Side-chain substitutions in a minibinder against HypA

The target was the hydrogenase maturation factor HypA from Shewanella.

Target sequence: MHEFSIVQALLDSCEQHARSVGATGISRVSIRIGALSGVEPALLATAFDTFKLDGRCANASLDMEIEPLRLDCNECGYQGEADGHRVLCPKCQSPFTRVIGGEDMLLLQLELTGTDRTEAY

Starting binder sequence: QRINAREAVGSPGVTGSLPFLMRILRKLLRLLEKFRGDPKKFRMIKAALLKHAAFLIEKAKDHPKEHEFAIKAKEYVEAQ

Structure prediction before any mutation:
């Protein structure tokens, strides 16, 4: 459901970057998906394949990596990766933790193709 | 050429807004017509459109124009 909205926002960002440098195509889109972002990678990939068809990403591949949940423990001071999606400190098992990573989806990198010669000035 | 962006995508405040959701619905309708001659893509877009329209009908219940449009879009696609 929200995967369509997220993919459209991704494509909008990709289009803006391509326009800013005068590129006419995008061959690769690299993203990082936080473990707690609420984004299902397989559904996102399906939505991307559908929504990319009318723009510069029409022939683009989508590369996805997962960012694990990261915690800051208020009890023992541990800062690092959680065990899966658990918000318990992996060192002392305290529930008094703060999430410091793994909640977002990021556009990391674009590989571009083609150049509009007039925008190369 | 390569751009390193490292920017957040899909802010709930933007991607969950009614104007943005209506934009998605209109795009799915355009794609449905564009790929009418491609049975695999047509089925995929139709399924996506039905799911999005159903969500939007609930989301727009307090917005009469958008609500009616979403209902009509769903009915149109079901007839396809």
């Amino acid at each position: 459901m929200h995967e369509f909205s997220i993919v459209q926002a991704l494509l909008d960002s990709c289009e803006q970057h391509a326009r800013s440098v005068g590129a006419t195509g995008i061959s690769r889109v690299s993203i990082r998906i936080g473990a707690l972002s609420g984004v299902e990678p397989a559904l996102l990939a399906t939505a991307f394949d559908t929504f990319k068809l009318d723009g510069r990403c029409a022939n683009a591949s989508l590369d996805m990596e997962i960012e694990p949940l990261r915690l800051d423990c208020n009890e023992c001071g541990y800062q690092g990766e959680a065990d899966g999606h658990r918000v318990l400190c992996p060192k002392c098992q305290s529930p008094f933790t703060r999430v410091i990573g793994g909640e977002d989806m990021l556009l990391l990198q674009l590989e571009l193709t083609g150049t509009d010669r007039t925008e190369a000035y | 050429q390569r751009i390193n962006a490292r920017e957040a995508v899909g802010s709930p405040g933007v991607t969950g807004s009614l104007p943005f959701l209506m934009r998605i619905l209109r795009k799915l309708l355009r794609l449905l017509e564009k790929f009418r001659g491609d049975p695999k893509k047509f089925r995929m877009i139709k399924a996506a459109l039905l799911k999005h329209a159903a969500f939007l009908i609930e989301k727009a219940k307090d917005h009469p124009k958008e609500h009616e449009f979403a209902i009509k879009a769903k009915e149109y696609v079901e007839a396809q």

All structures and effects were computed rather than measured, with each outcome drawn from a comparison of predicted interfaces.

1. The first round made Ala8→Met and Ala48→Glu in the binder, and predicted affinity increased. On the second strand, Ala8 had only grazed the target, whereas Met8 lay against target Asp104 and Leu106. On the third helix, Glu48 touched target Phe4, as alanine had. The longer methionine plausibly covered more surface, but neither substitution was tested alone. This variant became the incumbent, the design to beat.

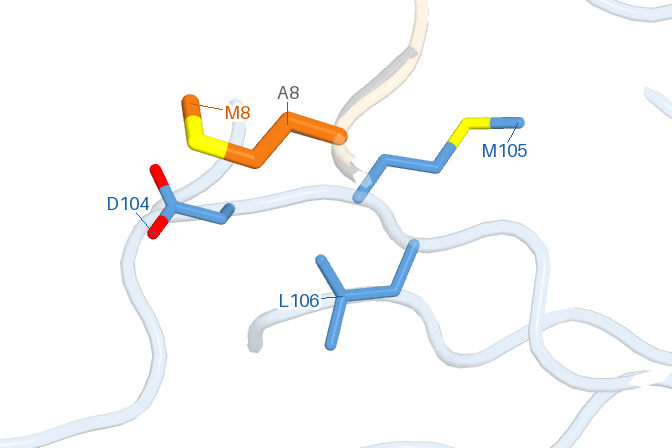
Ala8→Met beside target Asp104, Met105 and Leu106, with the old side chain gray, the new one orange and target residues blue. Dashes in these pictures mark polar contacts in a single prediction; some don't hold up in repeat predictions, and the text doesn't count them.

2. Asn4→Glu, Arg6→Glu and Met8→Lys left predicted affinity about level, so the incumbent stayed. Lys8 formed a salt bridge with target Asp104, and removing Arg6 took a positive charge away from target Arg32. However, position 4 lost its hydrogen bond to target Gln109, and position 6 lost its backbone pairing with the target strand. Gains and losses may have cancelled.

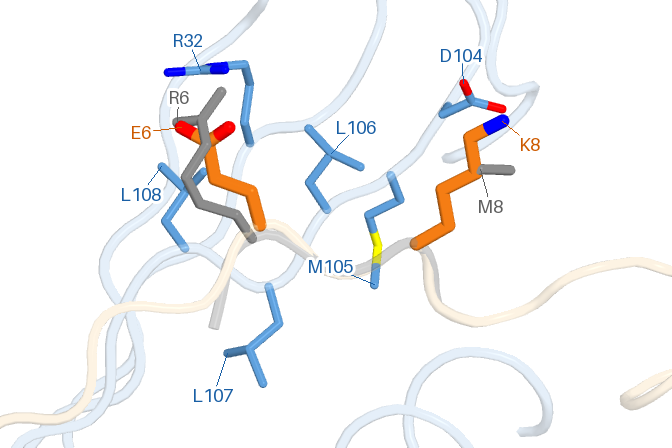
Met8→Lys and Arg6→Glu, with target Arg32 and Asp104 through Leu108.

3. With Gln1→Lys, Asn4→Glu and Val9→Ala, the design was predicted to bind worse and was dropped. Binder Val9 had nestled among target Ala9, Leu10, Met105 and Leu107, while alanine kept only the Leu10 contact and the backbone bond to Met105. Lys1 shifted its packing from target Leu112 to Thr115, and Glu4 scarcely reached the target. Lost hydrophobic packing at position 9 was a plausible contributor.

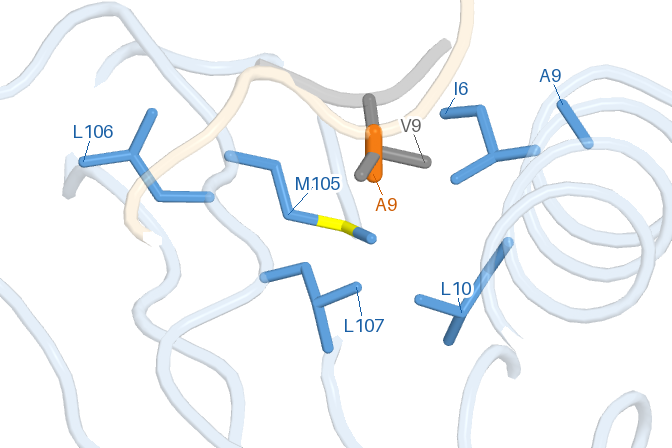
Binder Val9→Ala among target Ala9, Leu10, Met105 and Leu107.

4. Asn4→Tyr, Ala5→Pro and Ile24→Tyr raised predicted affinity, and all three entered the incumbent. In the loop between the binder's strands, Tyr4 packed against target Gln109 instead of hydrogen bonding to it. Pro5 also reached Gln109, but the backbone bond to target Leu108 disappeared, consistent with proline's lack of an amide hydrogen. On the second helix, Tyr24 added target Phe4 and Ser5 to its contacts. Broader packing may have outweighed the lost bonds.

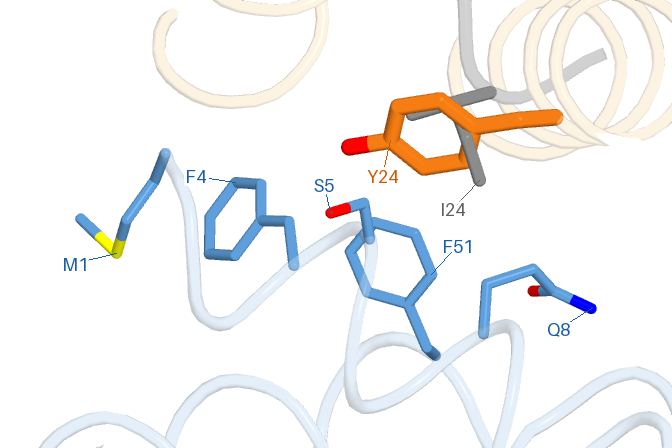
Ile24→Tyr near target Phe4, Ser5, Gln8 and Phe51.

5. Met8→Ala, Tyr24→Ile and Glu48→Ala lowered predicted affinity, and the incumbent held. Ala8 no longer reached target Asp104, and Ile24 lost target Phe4. Ala48 gave up the packing and hydrogen bond that Glu48 had made with target Met1 in the incumbent. Every side chain had shrunk, so the cost could not be assigned to any one.

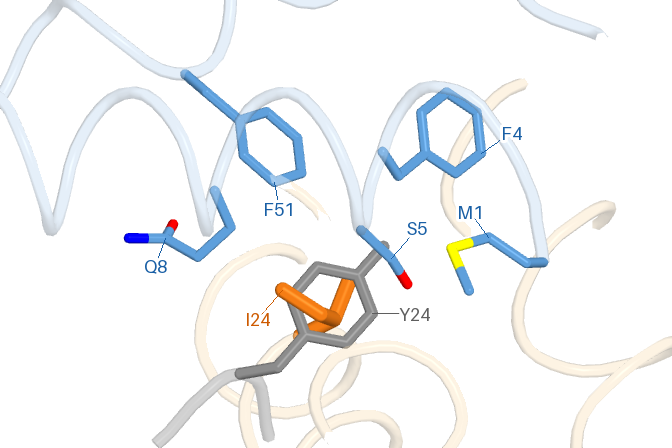
Tyr24→Ile, with target Met1, Phe4, Ser5, Gln8 and Phe51.

6. A variant pairing Arg6→Ala with Tyr24→Ile was predicted to bind worse and was set aside. Ala6 kept the backbone bond to target Leu107 without placing a like charge near target Arg32. Ile24 again lost target Phe4, and nearby binder Lys27 stopped packing against target Gln8 and Asp54. Any electrostatic relief apparently fell short of offsetting the looser helix contacts.

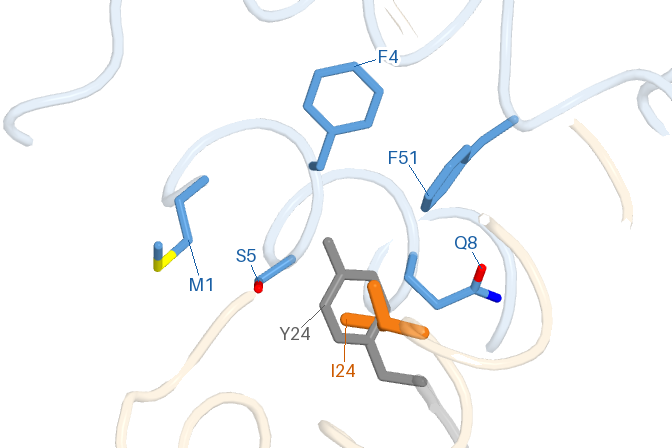
Tyr24→Ile facing target Phe4, Ser5, Gln8 and Phe51.

7. After Tyr4→Glu, Pro5→Ala and Tyr24→Val, predicted affinity was essentially unchanged, and the incumbent remained. Val24 lost target Phe4 and Ser5, but Glu4 hydrogen bonded to target Gln109, and Ala5 recovered the backbone bond to target Leu108. Polar contacts in the loop may have compensated for reduced packing on the helix.

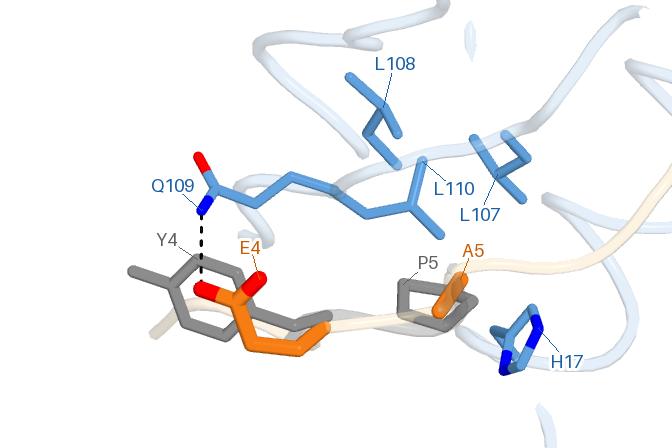
Pro5→Ala and Tyr4→Glu beside target Leu107, Leu108 and Gln109.

8. Arg6→Ala, Tyr24→Ile and Glu48→Ala produced a design predicted to bind better, which became the incumbent. Ala6 retained its backbone bond, Ile24 this time reached target Phe4, and Ala48 touched the same ring.

This variant differed from that of round 6 only at position 48, so alanine was preferred to glutamate in this background, despite losing the hydrogen bond to target Met1. A carboxylate beside hydrophobic Phe4 may pay a price for shedding water. Glu48 had arrived in a successful pair, a reminder that a substitution can be carried along without being the best choice.

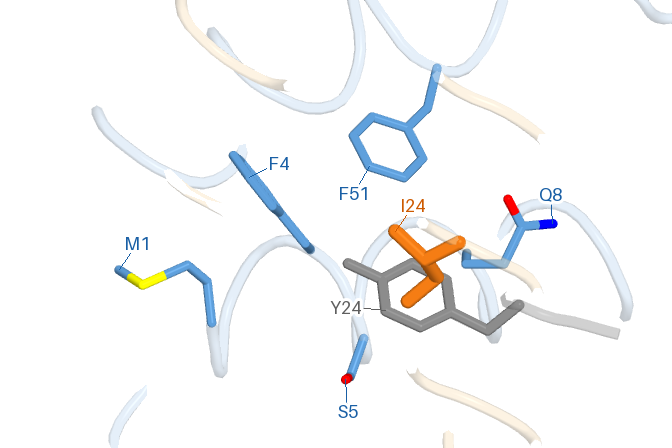
Tyr24→Ile alongside target Met1, Phe4, Ser5, Gln8 and Phe51.

9. Tyr4→Asp with Pro5→Ala caused a large decrease in predicted affinity, and neither was kept. Tyrosine and proline had both rested against target Gln109. The short aspartate hardly reached it, and Ala5 lost target His17 and Gln109 while regaining the backbone bond to Leu108. Because Ala5 had been tolerated in round 7, suspicion fell more on Asp4.

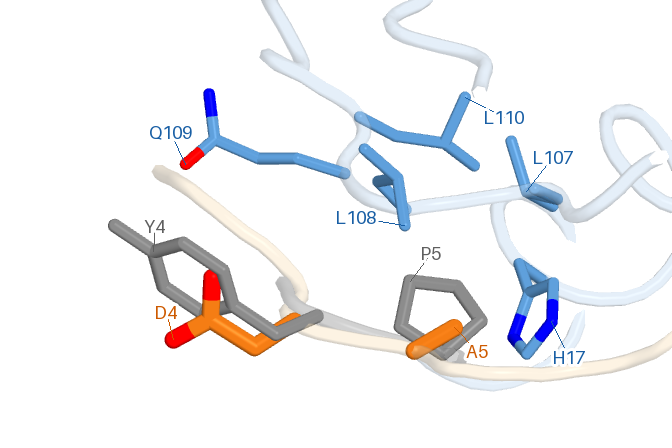
Pro5→Ala and Tyr4→Asp near target His17, Leu108 and Gln109.

10. This round combined Ile3→Ser, Pro5→Met and Leu31→Phe; predicted affinity decreased, leaving the incumbent in place. On the first strand, Ile3 had packed against target His17, Leu110 and Leu112, whereas serine kept only the backbone bond to Leu110. Met5 spread further along the target strand, and Phe31 exchanged target Leu53 for Thr50 and Phe51. These new contacts may not have made up for a small polar residue at a hydrophobic site.

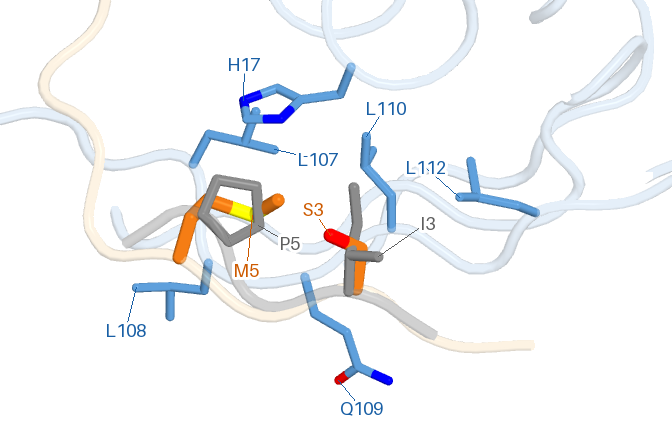
Pro5→Met and Ile3→Ser, with target His17, Leu107 through Leu110, and Leu112.

11. The design carrying Arg2→Asn, Met8→Val and Met44→Tyr was predicted to bind worse and went no further. Position 2 traded a salt bridge with target Glu111 for a hydrogen bond to Gln109. The first strand also seemed to slip, as binder Gln1 replaced Ile3 in pairing with target Leu110. Val8 kept methionine's partners, and Tyr44 reached target Thr46 and Ala47 while leaving Asp49. The disturbed strand offered one possible explanation.

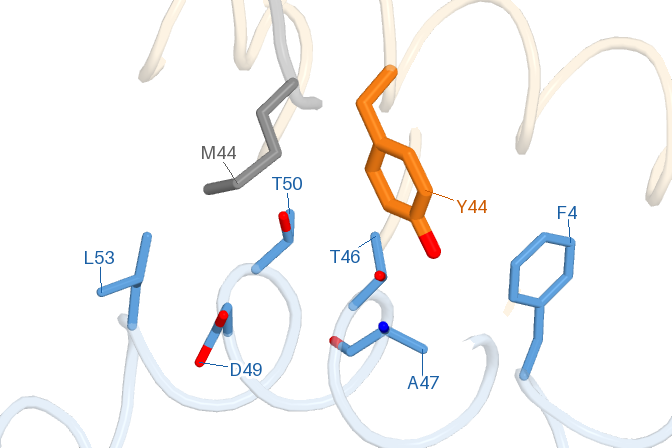
Met44→Tyr near target Thr46, Ala47, Asp49 and Thr50.

12. With Ile3→Phe and Leu28→Arg, predicted affinity fell sharply, and the incumbent was retained. Phe3 lost target Leu112. Arg28 hydrogen bonded to target Gln8 and the backbone of Phe4, but brought a charge against the Phe4 and Phe51 rings, and binder Ile24 lost touch with Phe51. Burying that charge may have cost more than the bonds returned, though a poorly fitting Phe3 could also have contributed.

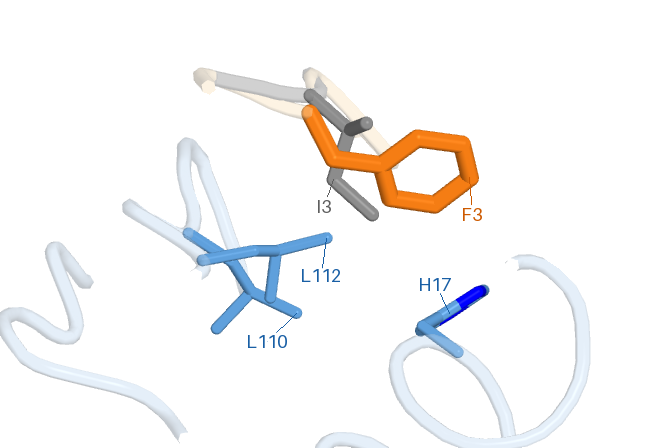
Ile3→Phe beside target His17, Leu110 and Leu112.

13. Glu7→Asp, Leu31→Ser and Phe55→Asp gave a variant predicted to bind far worse, which was discarded. Asp7 preserved the hydrogen bonds to target Ser13 and His17, though not the packing against His17. Ser31 lost target Leu53 and Asp54, and Asp55 made no lasting contact where phenylalanine had touched target Met1. Stripping hydrophobic side chains from the helices probably accounted for part of the drop.

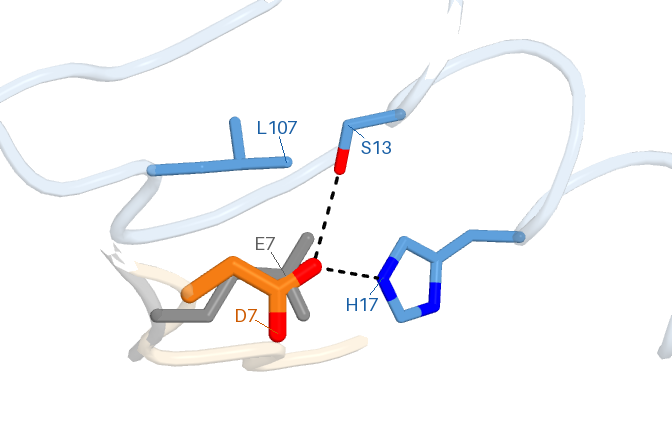
Glu7→Asp with target Ser13, His17 and Leu107.

14. Glu7→Val and Ile45→His decreased predicted affinity steeply and were not carried forward. Valine kept the backbone pairing with target Leu107, but its nonpolar side chain could not hydrogen bond to target Ser13 or His17. His45 lost target Leu53, as did binder Leu31 and Lys41. Either the missing polar bonds or the uncovered leucine could have been responsible.

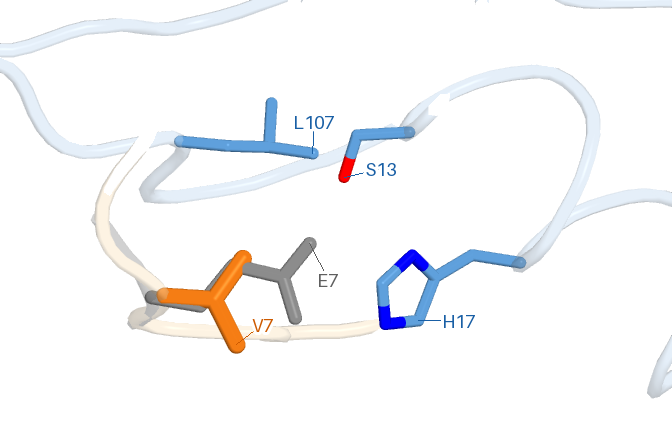
Glu7→Val facing target Ser13, His17 and Leu107.

15. Pro5→Ala and Met8→Ala made little difference to predicted affinity, so the incumbent stood. Ala5 exchanged packing against target His17 and Gln109 for the backbone bond to Leu108, while Ala8 largely withdrew from target Asp104 and Leu106. Neither proline nor methionine appeared essential here, which cautioned against crediting Met8 too confidently for round 1.

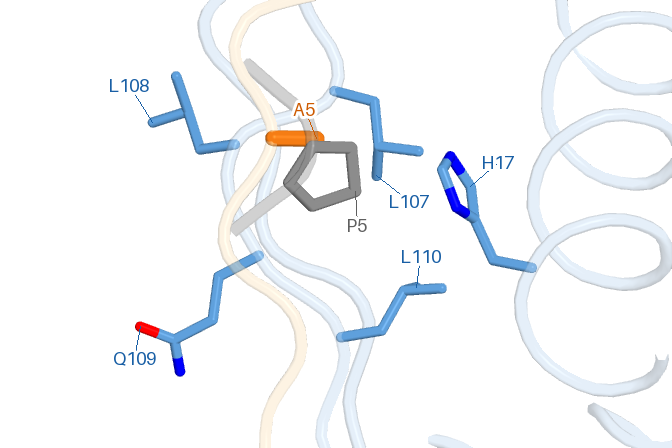
Pro5→Ala near target His17 and Leu107 through Leu110.

16. With Tyr4→Glu, Pro5→Ala and Met8→Lys, the design was predicted to bind about as well as the incumbent and did not replace it. Glu4 stayed against target Gln109, Ala5 bonded to the backbone of target Leu108, and Lys8 left target Leu106 but formed a salt bridge with Asp104. The contrast with round 9 suggested that glutamate had the reach aspartate lacked, although Lys8 may also have helped.

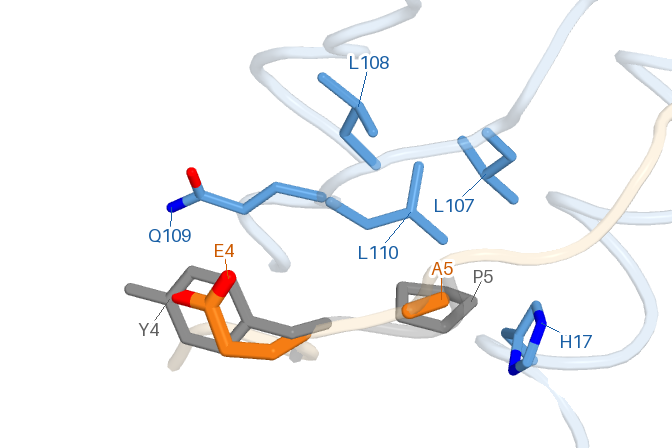
Pro5→Ala and Tyr4→Glu alongside target His17, Leu108 and Gln109.

The best design overall came from round 8. It differed from the start by Asn4→Tyr, Ala5→Pro, Arg6→Ala and Ala8→Met, and was predicted to bind far better, with a confidently modelled interface.

Final binder sequence: QRIYPAEMVGSPGVTGSLPFLMRILRKLLRLLEKFRGDPKKFRMIKAALLKHAAFLIEKAKDHPKEHEFAIKAKEYVEAQ

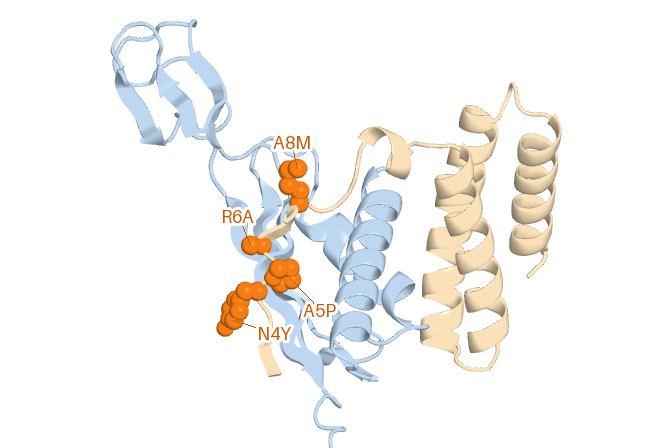
The final complex, with the target pale blue, the binder pale orange and side chains that differ from the start as orange spheres.

Against HypA, the predictions favored a binder whose opening residues paired backbone to backbone with the target strand from Met105 to Leu112. Along that stretch they favored branched hydrophobic residues at binder positions 3 and 9, Arg2 opposite target Glu111, and Glu7 bonding to target Ser13 and His17. Position 4 seemed to need enough reach to touch target Gln109, alanine sufficed at 6, and positions 5 and 8 were more permissive.

On the helices, the predictions favored nonpolar cover for target Met1, Phe4, Phe51 and Leu53, supplied by binder Ile24, Leu28, Leu31, Ile45, Ala48 and Phe55. Although most of the evidence came from grouped substitutions, it argued against aspartate at 4, smaller side chains at 3 or 9, an aromatic ring at 3, a nonpolar residue at 7, and charged or polar replacements at 28, 31, 45, 48 and 55.